The target was a DUF1659 domain-containing protein from Enterococcaceae.

Target sequence: MEKIFDSKKSILTFKAVGDDKPRKQTLANLKESATDENILDLGDIFDSLAPKDEPLERLSIVNTHHYDM

Starting nanobody, numbered sequentially along the chain: EVQLVESGGGLVQPGGSLRLSCAASGFTLSDYSTSWVRQAPGKGLEWIGVIFPDGDKEYNPSLKSLVTISRDNSKNTLYLQMNSLRAEDTATYYCARYGYTRLGGGPIRTMIWGQGTTVTVSS

The predicted pose of the binder on its target:
Amino acid sequence: MEKIFDSKKSILTFKAVGDDKPRKQTLANLKESATDENILDLGDIFDSLAPKDEPLERLSIVNTHHYDM
Amino acid sequence: EVQLVESGGGLVQPGGSLRLSCAASGFTLSDYSTSWVRQAPGKGLEWIGVIFPDGDKEYNPSLKSLVTISRDNSKNTLYLQMNSLRAEDTATYYCARYGYTRLGGGPIRTMIWGQGTTVTVSS
């Protein structure tokens, strides 16, 4: 019985503007081989492209796997 | 001293292909994550993809089928291969270095851009 990779994604949460909810951007379809270091570098890229008053505040990594029983 | 210089842009017909180059100087390209970014006239910046120091790559999902990033470490040069070009791919294409340089005792995040190379897709 083997753990089977389904997906990897990152959710970027940017600082809210005014009283609105924080803006989120999903980086879907990341390779299983993508390391935390590489994903953090990708977060820095998106932070540098974000509006100056909306810096990146949080980067989350979501891994999904399954087992066939 | 630290420089990125893009080249290879020009006029190309729809359906055509083009390879852009980004020559790096003043640093070793494979020590940093580097990416391609484009800006269509009158629009914001759009990320194309990145190659990491370990050689792994990630792409913008909407462009993934059209582009390939590669790196030649012996020439310290980053490449963007573009295929099946469309009028909407008309833009200035930039390469960018991301990551940090440690100075003294901590990371300093830096971003360095090239000056860009212009691609026009038109019949």
């Amino acid at each position: 019985m083997e753990k089977i990779f389904d997906s990897k994604k990152s959710i970027l949460t940017f600082k809210a503007v005014g009283d609105d909810k924080p803006r989120k951007q999903t980086l879907a379809n990341l390779k299983e081989s993508a390391t935390d270091e590489n994903i953090l570098d990708l977060g820095d890229i998106f932070d540098s492209l974000a509006p100056k008053d909306e810096p990146l505040e949080r980067l989350s990594i979501v891994n999904t796997h399954h087992y066939d029983m | 001293e630290v420089q990125l210089v893009e080249s290879g842009g020009g006029l190309v017909q729809p359906g055509g292909s083009l390879r852009l180059s980004c020559a790096a100087s003043g640093f070793t390209l494979s020590d940093y994550s580097t990416s391609w970014v484009r800006q269509a006239p009158g629009k914001g910046l759009e990320w194309i993809g990145v190659i990491f120091p370990d050689g792994d790559k990630e792409y913008n999902p909407s462009l993934k089928s059209l582009v390939t990033i590669s790196r030649d470490n012996s020439k310290n040069t980053l490449y963007l291969q573009m295929n099946s070009l469309r009028a909407e791919d008309t833009a200035t294409y930039y390469c960018a270095r991301y990551g940090y340089t440690r100075l003294g005792g901590g990371p300093i995040r830096t971003m360095i851009w090239g000056q860009g190379t212009t691609v026009t897709v038109s019949s």

Every structure and every effect of a swap was inferred by computation, and none was measured.

So here's the deal with the first variant, D54T: it was predicted to bind the target worse than the starting design. In the binder's CDR2, D54 had made a hydrogen bond to the target's N38, and with threonine there the complex could not be modelled reliably. A branched, neutral side chain may have been a poor substitute for that carboxylate. The starting design remained the parent, the best design so far.

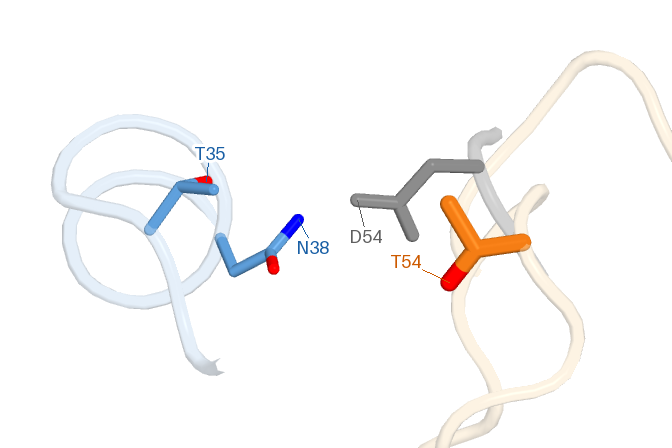
D54T near the target's T35 and N38, with the old side chain in gray, the new one in orange and target residues in blue. Each close-up shows one of several predicted models, with close polar atoms joined by dashes; some don't hold up in repeat predictions, and the text doesn't count them.

With D56N and Y100K, the binder was predicted to hold the target far more firmly. In CDR2, D56 had formed a salt bridge with the target's K31 and a hydrogen bond to its S33. Asparagine hydrogen-bonded to both, and also to the target's N38 and S33 backbone. An amide can donate as well as accept hydrogen bonds, which probably suited this polar patch. Position 100, in CDR3, made no lasting contact before or after, though its share in the gain could not be separated. This variant became the parent.

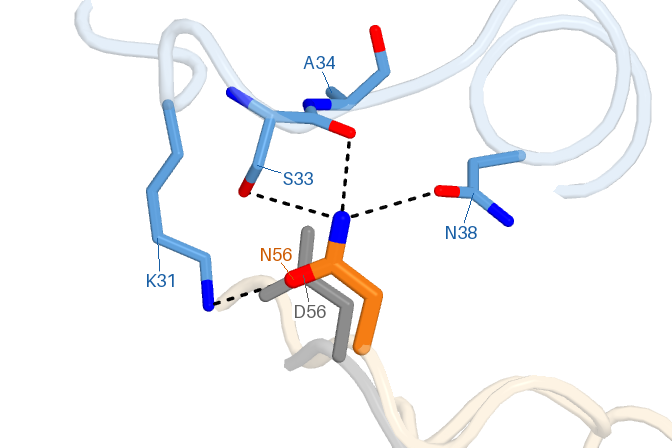
D56N beside the target's K31, S33, A34 and N38.

For N56I with E58D, the computed effect on binding was strongly unfavorable, and the binder's placement became uncertain. Isoleucine could not supply the side-chain hydrogen bonds of N56. Further along CDR2, E58 had rested against the target's L30 and L42 and bonded to its K31 backbone, which the shorter aspartate may have struggled to reach.

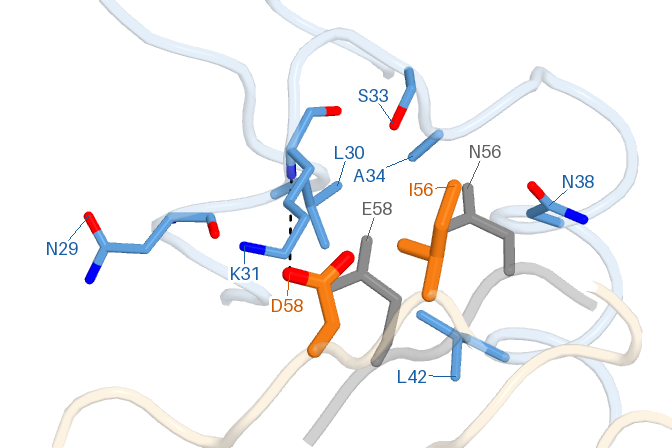
N56I and E58D with the target's L30, K31, S33, N38 and L42.

After S33K and Y98M, the binder showed a large loss in predicted affinity relative to the parent. Its own S33, in CDR1, had sat against the target's D41 and hydrogen-bonded to it, while Y98 in CDR3 leaned on the target's I45. Lysine might look attractive beside an aspartate, but perhaps there was no room for it. No dependable structure emerged to show which swap did the harm.

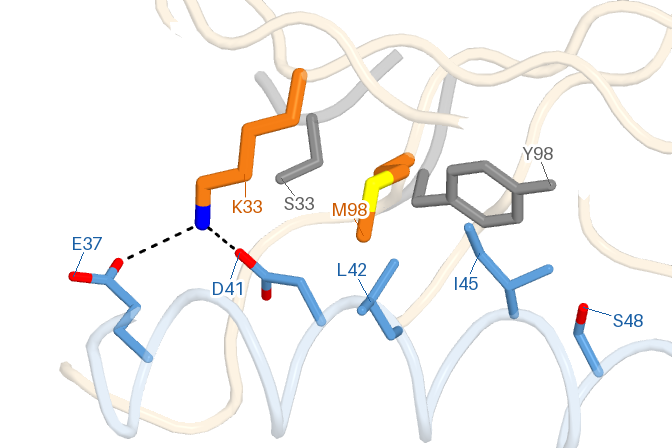
S33K and Y98M near the target's D41, I45 and S48.

Here's how Y98F alone went: it was predicted to bind the target better. Tyrosine had touched the target's I45, and phenylalanine lay against both I45 and S48. Removing the hydroxyl plausibly let the ring settle more comfortably on this partly nonpolar stretch of helix. The swap was carried into the new parent.

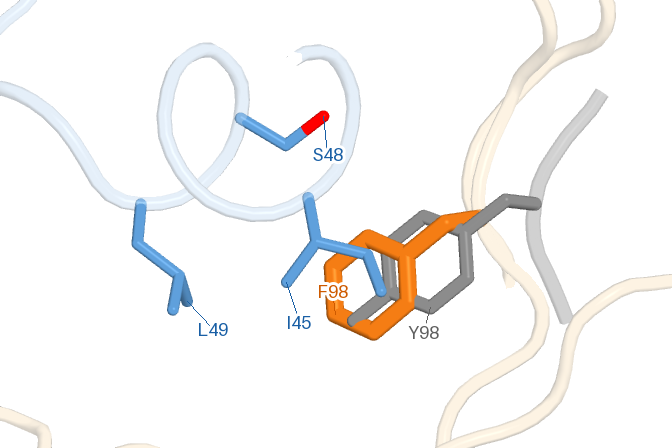
Y98F beside the target's I45, S48 and L49.

With S33I, the binder was expected to hold the target far less firmly, and it could no longer be placed with confidence. This time the binder's S33 was changed alone. Isoleucine removed the hydroxyl that had bonded to the target's D41 and brought greasy bulk toward a charge, suggesting that the position needed something small and polar.

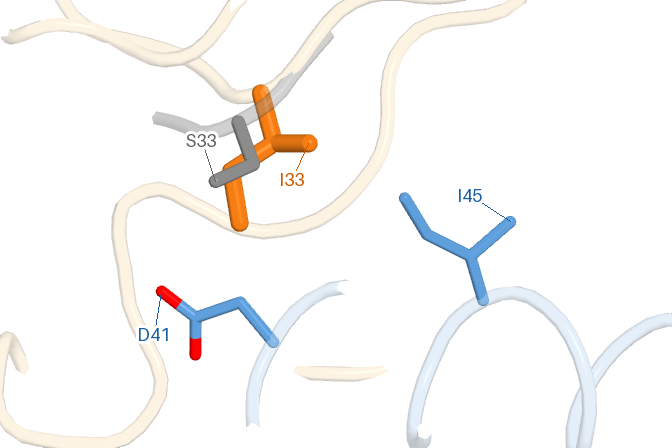
S33I near the target's D41 and I45.

The modelled effect of K57I with T110Y on binding was unfavorable. Position 57 in CDR2 bonded to the target's K31 through its own backbone, and isoleucine kept that bond. Position 110 in CDR3 had no consistent contact as either residue. Nearby, the binder's N56 lost its hydrogen bond to K31, but the contacts did not clearly explain the decline. The parent stayed as it was.

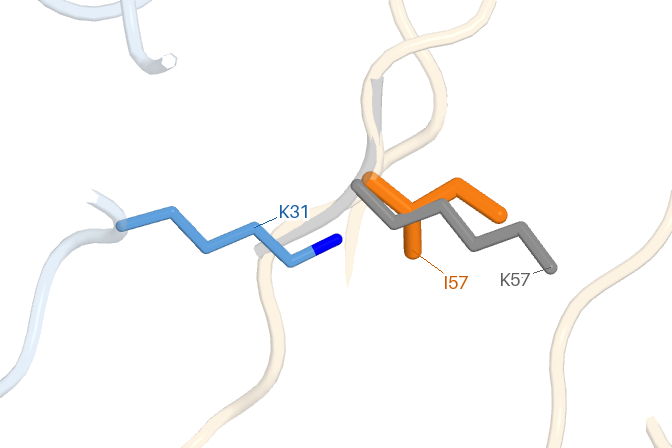
K57I next to the target's K31.

After F52L and K57Y, predicted affinity fell far below the parent's, and the binding geometry was left in doubt. The ring of F52, in CDR2, had covered the target's N38, D41 and L42. Leucine offers a smaller surface with no flat face, so lost packing was a reasonable suspect, although the tyrosine at 57 could also have interfered.

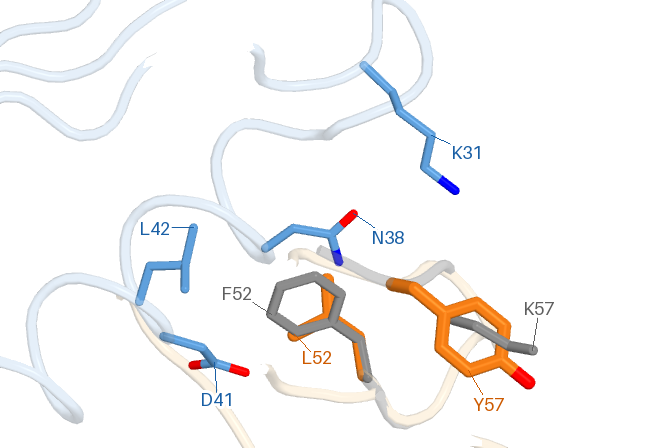
F52L and K57Y laid onto the parent's pose, with the target's K31, N38, D41 and L42.

The story with P53K and D54S was that the variant was predicted to bind far worse. In CDR2, P53 had only grazed the target's D41, while D54 bonded to its N38. Replacing proline may have loosened the loop, and serine may have fallen short of N38. Both remained guesses, since the modelled complex was unreliable.

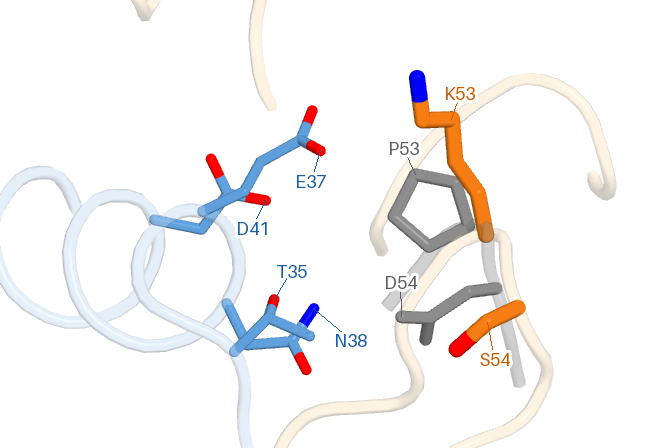
P53K and D54S near the target's T35, E37, N38 and D41.

With E58W and G99R, the binder's computed grip on the target was far weaker, and no clear docking arrangement appeared. Tryptophan removed the carboxylate with which E58 had reached the target's K31 backbone. In CDR3, G99 had just brushed the target's D44. Arginine could in principle pair with that acid, but both swaps added considerable bulk, and either could have crowded the interface.

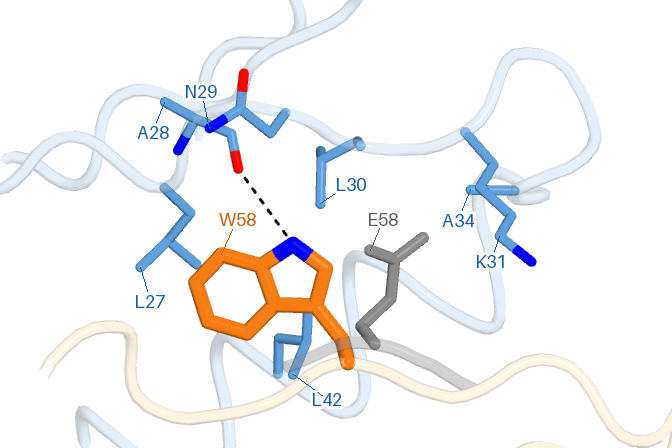
E58W among the target's A28, N29, L30, K31 and L42.

For K57I with F98L, the predicted effect on binding was favorable. I57 kept the backbone bond to the target's K31. Where F98 had lain against the target's I45 and S48, leucine nestled against D41, D44 and I45. Elsewhere in CDR3, R109 gained salt bridges to the target's D41 and D44, and M111 reached its I45. In exchange, the binder's F52 and E58 lost touch with the target's L42, and N56 lost its bond to K31.

The smaller leucine may have let CDR3 settle against the acidic side of the helix. K57I had also appeared in a losing variant, which pointed toward F98L, but neither was tested alone. Both went into the new parent.

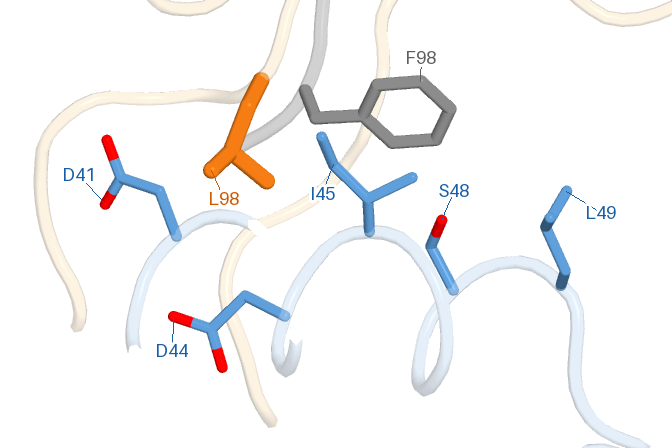
F98L beside the target's D41, D44, I45, S48 and L49.

After F52T and N56L, the binder showed a steep drop in expected affinity, with no trustworthy position on the target. F52 had been pressing on the target's N38 and D41, and N56 had been bonding to its N38 and S33 backbone. Threonine lacked the ring and leucine lacked the amide, so CDR2 probably lost packing and hydrogen bonding together.

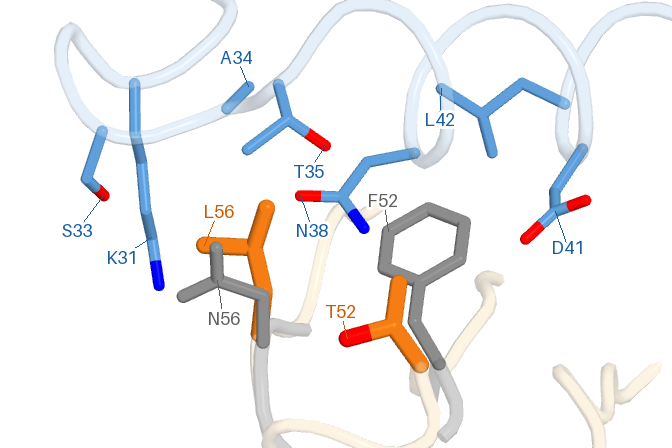
F52T and N56L with the target's K31, S33, N38 and D41.

Here's the deal with N56D and R109K: this variant was predicted to bind worse. Aspartate recovered its original salt bridge to the target's K31 and hydrogen bond to its S33, but gave up the bonds to N38 and the S33 backbone. The binder's E58 also stopped resting against K31. Lysine at 109 lost the salt bridges to the target's D41 and D44 and merely skimmed D47 and S48. Positive charge alone apparently did not replace arginine's broad, forked tip, though either swap could have caused the decline.

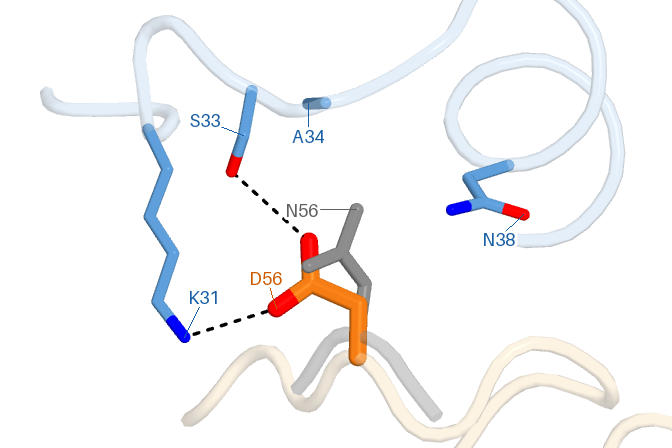
N56D beside the target's K31, S33, A34 and N38.

With E58S and R109H, the binder was modelled as holding the target far less firmly. Serine touched the target's L42 but lost glutamate's packing against L30 and K31 and its bond to the K31 backbone. Histidine, shorter than arginine and mostly neutral, found no stable partner in place of the salt bridges. The binder's framework residue W47 gained contact with the target's I45, evidently too little to compensate.

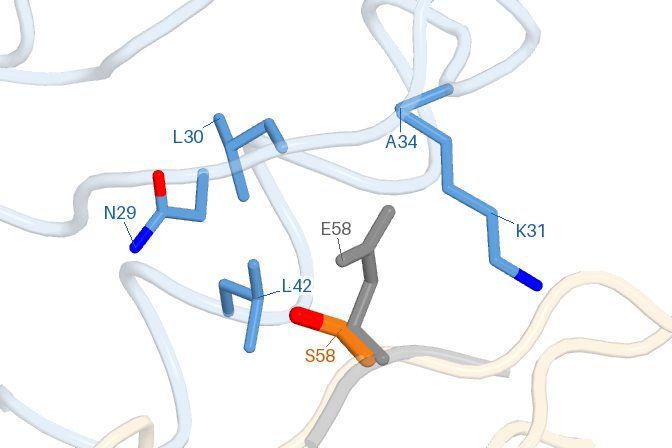
E58S near the target's L30, K31 and L42.

The computed effect of E58Q with L98Y on binding was strongly unfavorable. Glutamine kept roughly the reach of E58 toward the target's L30 and K31, but changed its charge and hydrogen bonding. Tyrosine returned a large, polar-tipped ring to where leucine had fitted against the target's D41, D44 and I45. That ran against the earlier trend at 98, but the structure was too uncertain to assign blame.

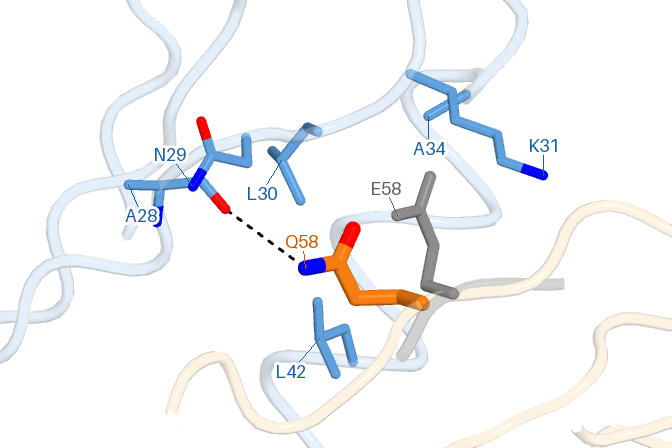
E58Q near the target's N29, L30, K31 and L42.

After S35G and F52H, predicted affinity was far lower than the parent's, and the binder found no convincing fit. In CDR1, S35 had made only glancing contact with the target's I45, though glycine could have made the binder's backbone less stable. Histidine kept a ring at 52, but a smaller, more polar one that may have covered the target's N38 and D41 less well.

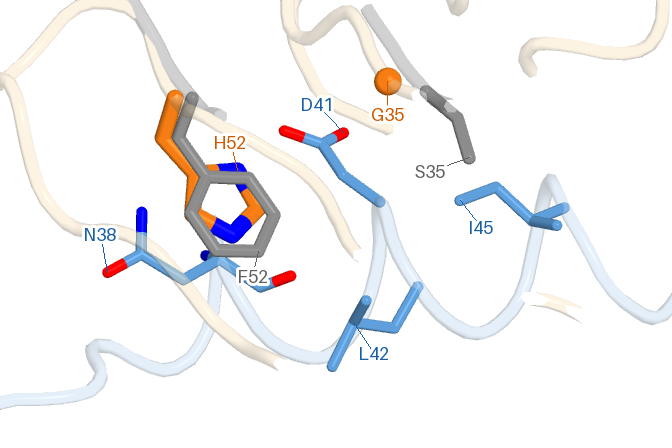
S35G and F52H with the target's N38, D41, L42 and I45.

As for R102I with M111L, the variant was predicted to bind about the same. In CDR3, R102 had scarcely reached the target's D44, and isoleucine made no persistent contact. At 111, methionine had lain against the target's I45 and S48, whereas leucine met S48 and L49. The binder's R109 also gained a backbone hydrogen bond to S48. These changes seemed to balance, and the parent was kept.

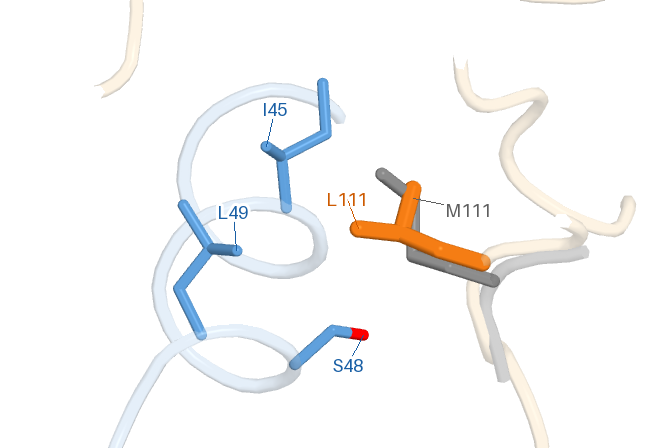
M111L beside the target's I45, S48 and L49.

The best design overall therefore carried D56N, K57I, Y98L and Y100K. It was predicted to bind far better than the starting nanobody, and its interface was modelled with confidence.

Final sequence: EVQLVESGGGLVQPGGSLRLSCAASGFTLSDYSTSWVRQAPGKGLEWIGVIFPDGNIEYNPSLKSLVTISRDNSKNTLYLQMNSLRAEDTATYYCARLGKTRLGGGPIRTMIWGQGTTVTVSS

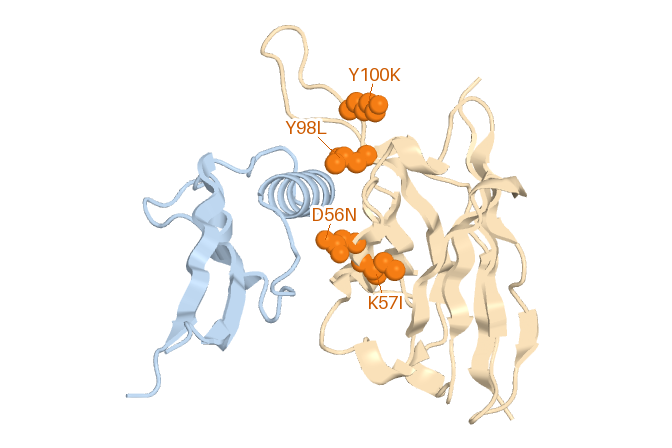
The whole final complex, with the target in pale blue, the binder in pale orange and the side chains that differ from the start as orange spheres.

So what did this target want from a binder? Around its L30, K31, S33 and N38, the predictions favored a CDR2 with well-placed polar groups: aspartate at 54, asparagine at 56 and glutamate at 58, with phenylalanine at 52 lying across the neighboring helix. Position 57 worked through its backbone, which kept its bond with either lysine or isoleucine.

At the target's acidic D41 and D44, they favored a small serine at binder position 33 and an arginine at 109. Beside the target's I45, they favored a nonpolar residue at 98, with leucine in the best design. The binder's W47, V50, M111 and W113 covered the largely hydrophobic surface from the target's L42 to L49. Of these only 111 was varied, and leucine appeared tolerable there.

The predictions argued against bulk at binder position 33 and against giving up the aspartate at 54. Variants that replaced F52, N56, E58 or R109 also all fared worse, even with close chemical relatives, although each carried a second swap that may have shared the blame.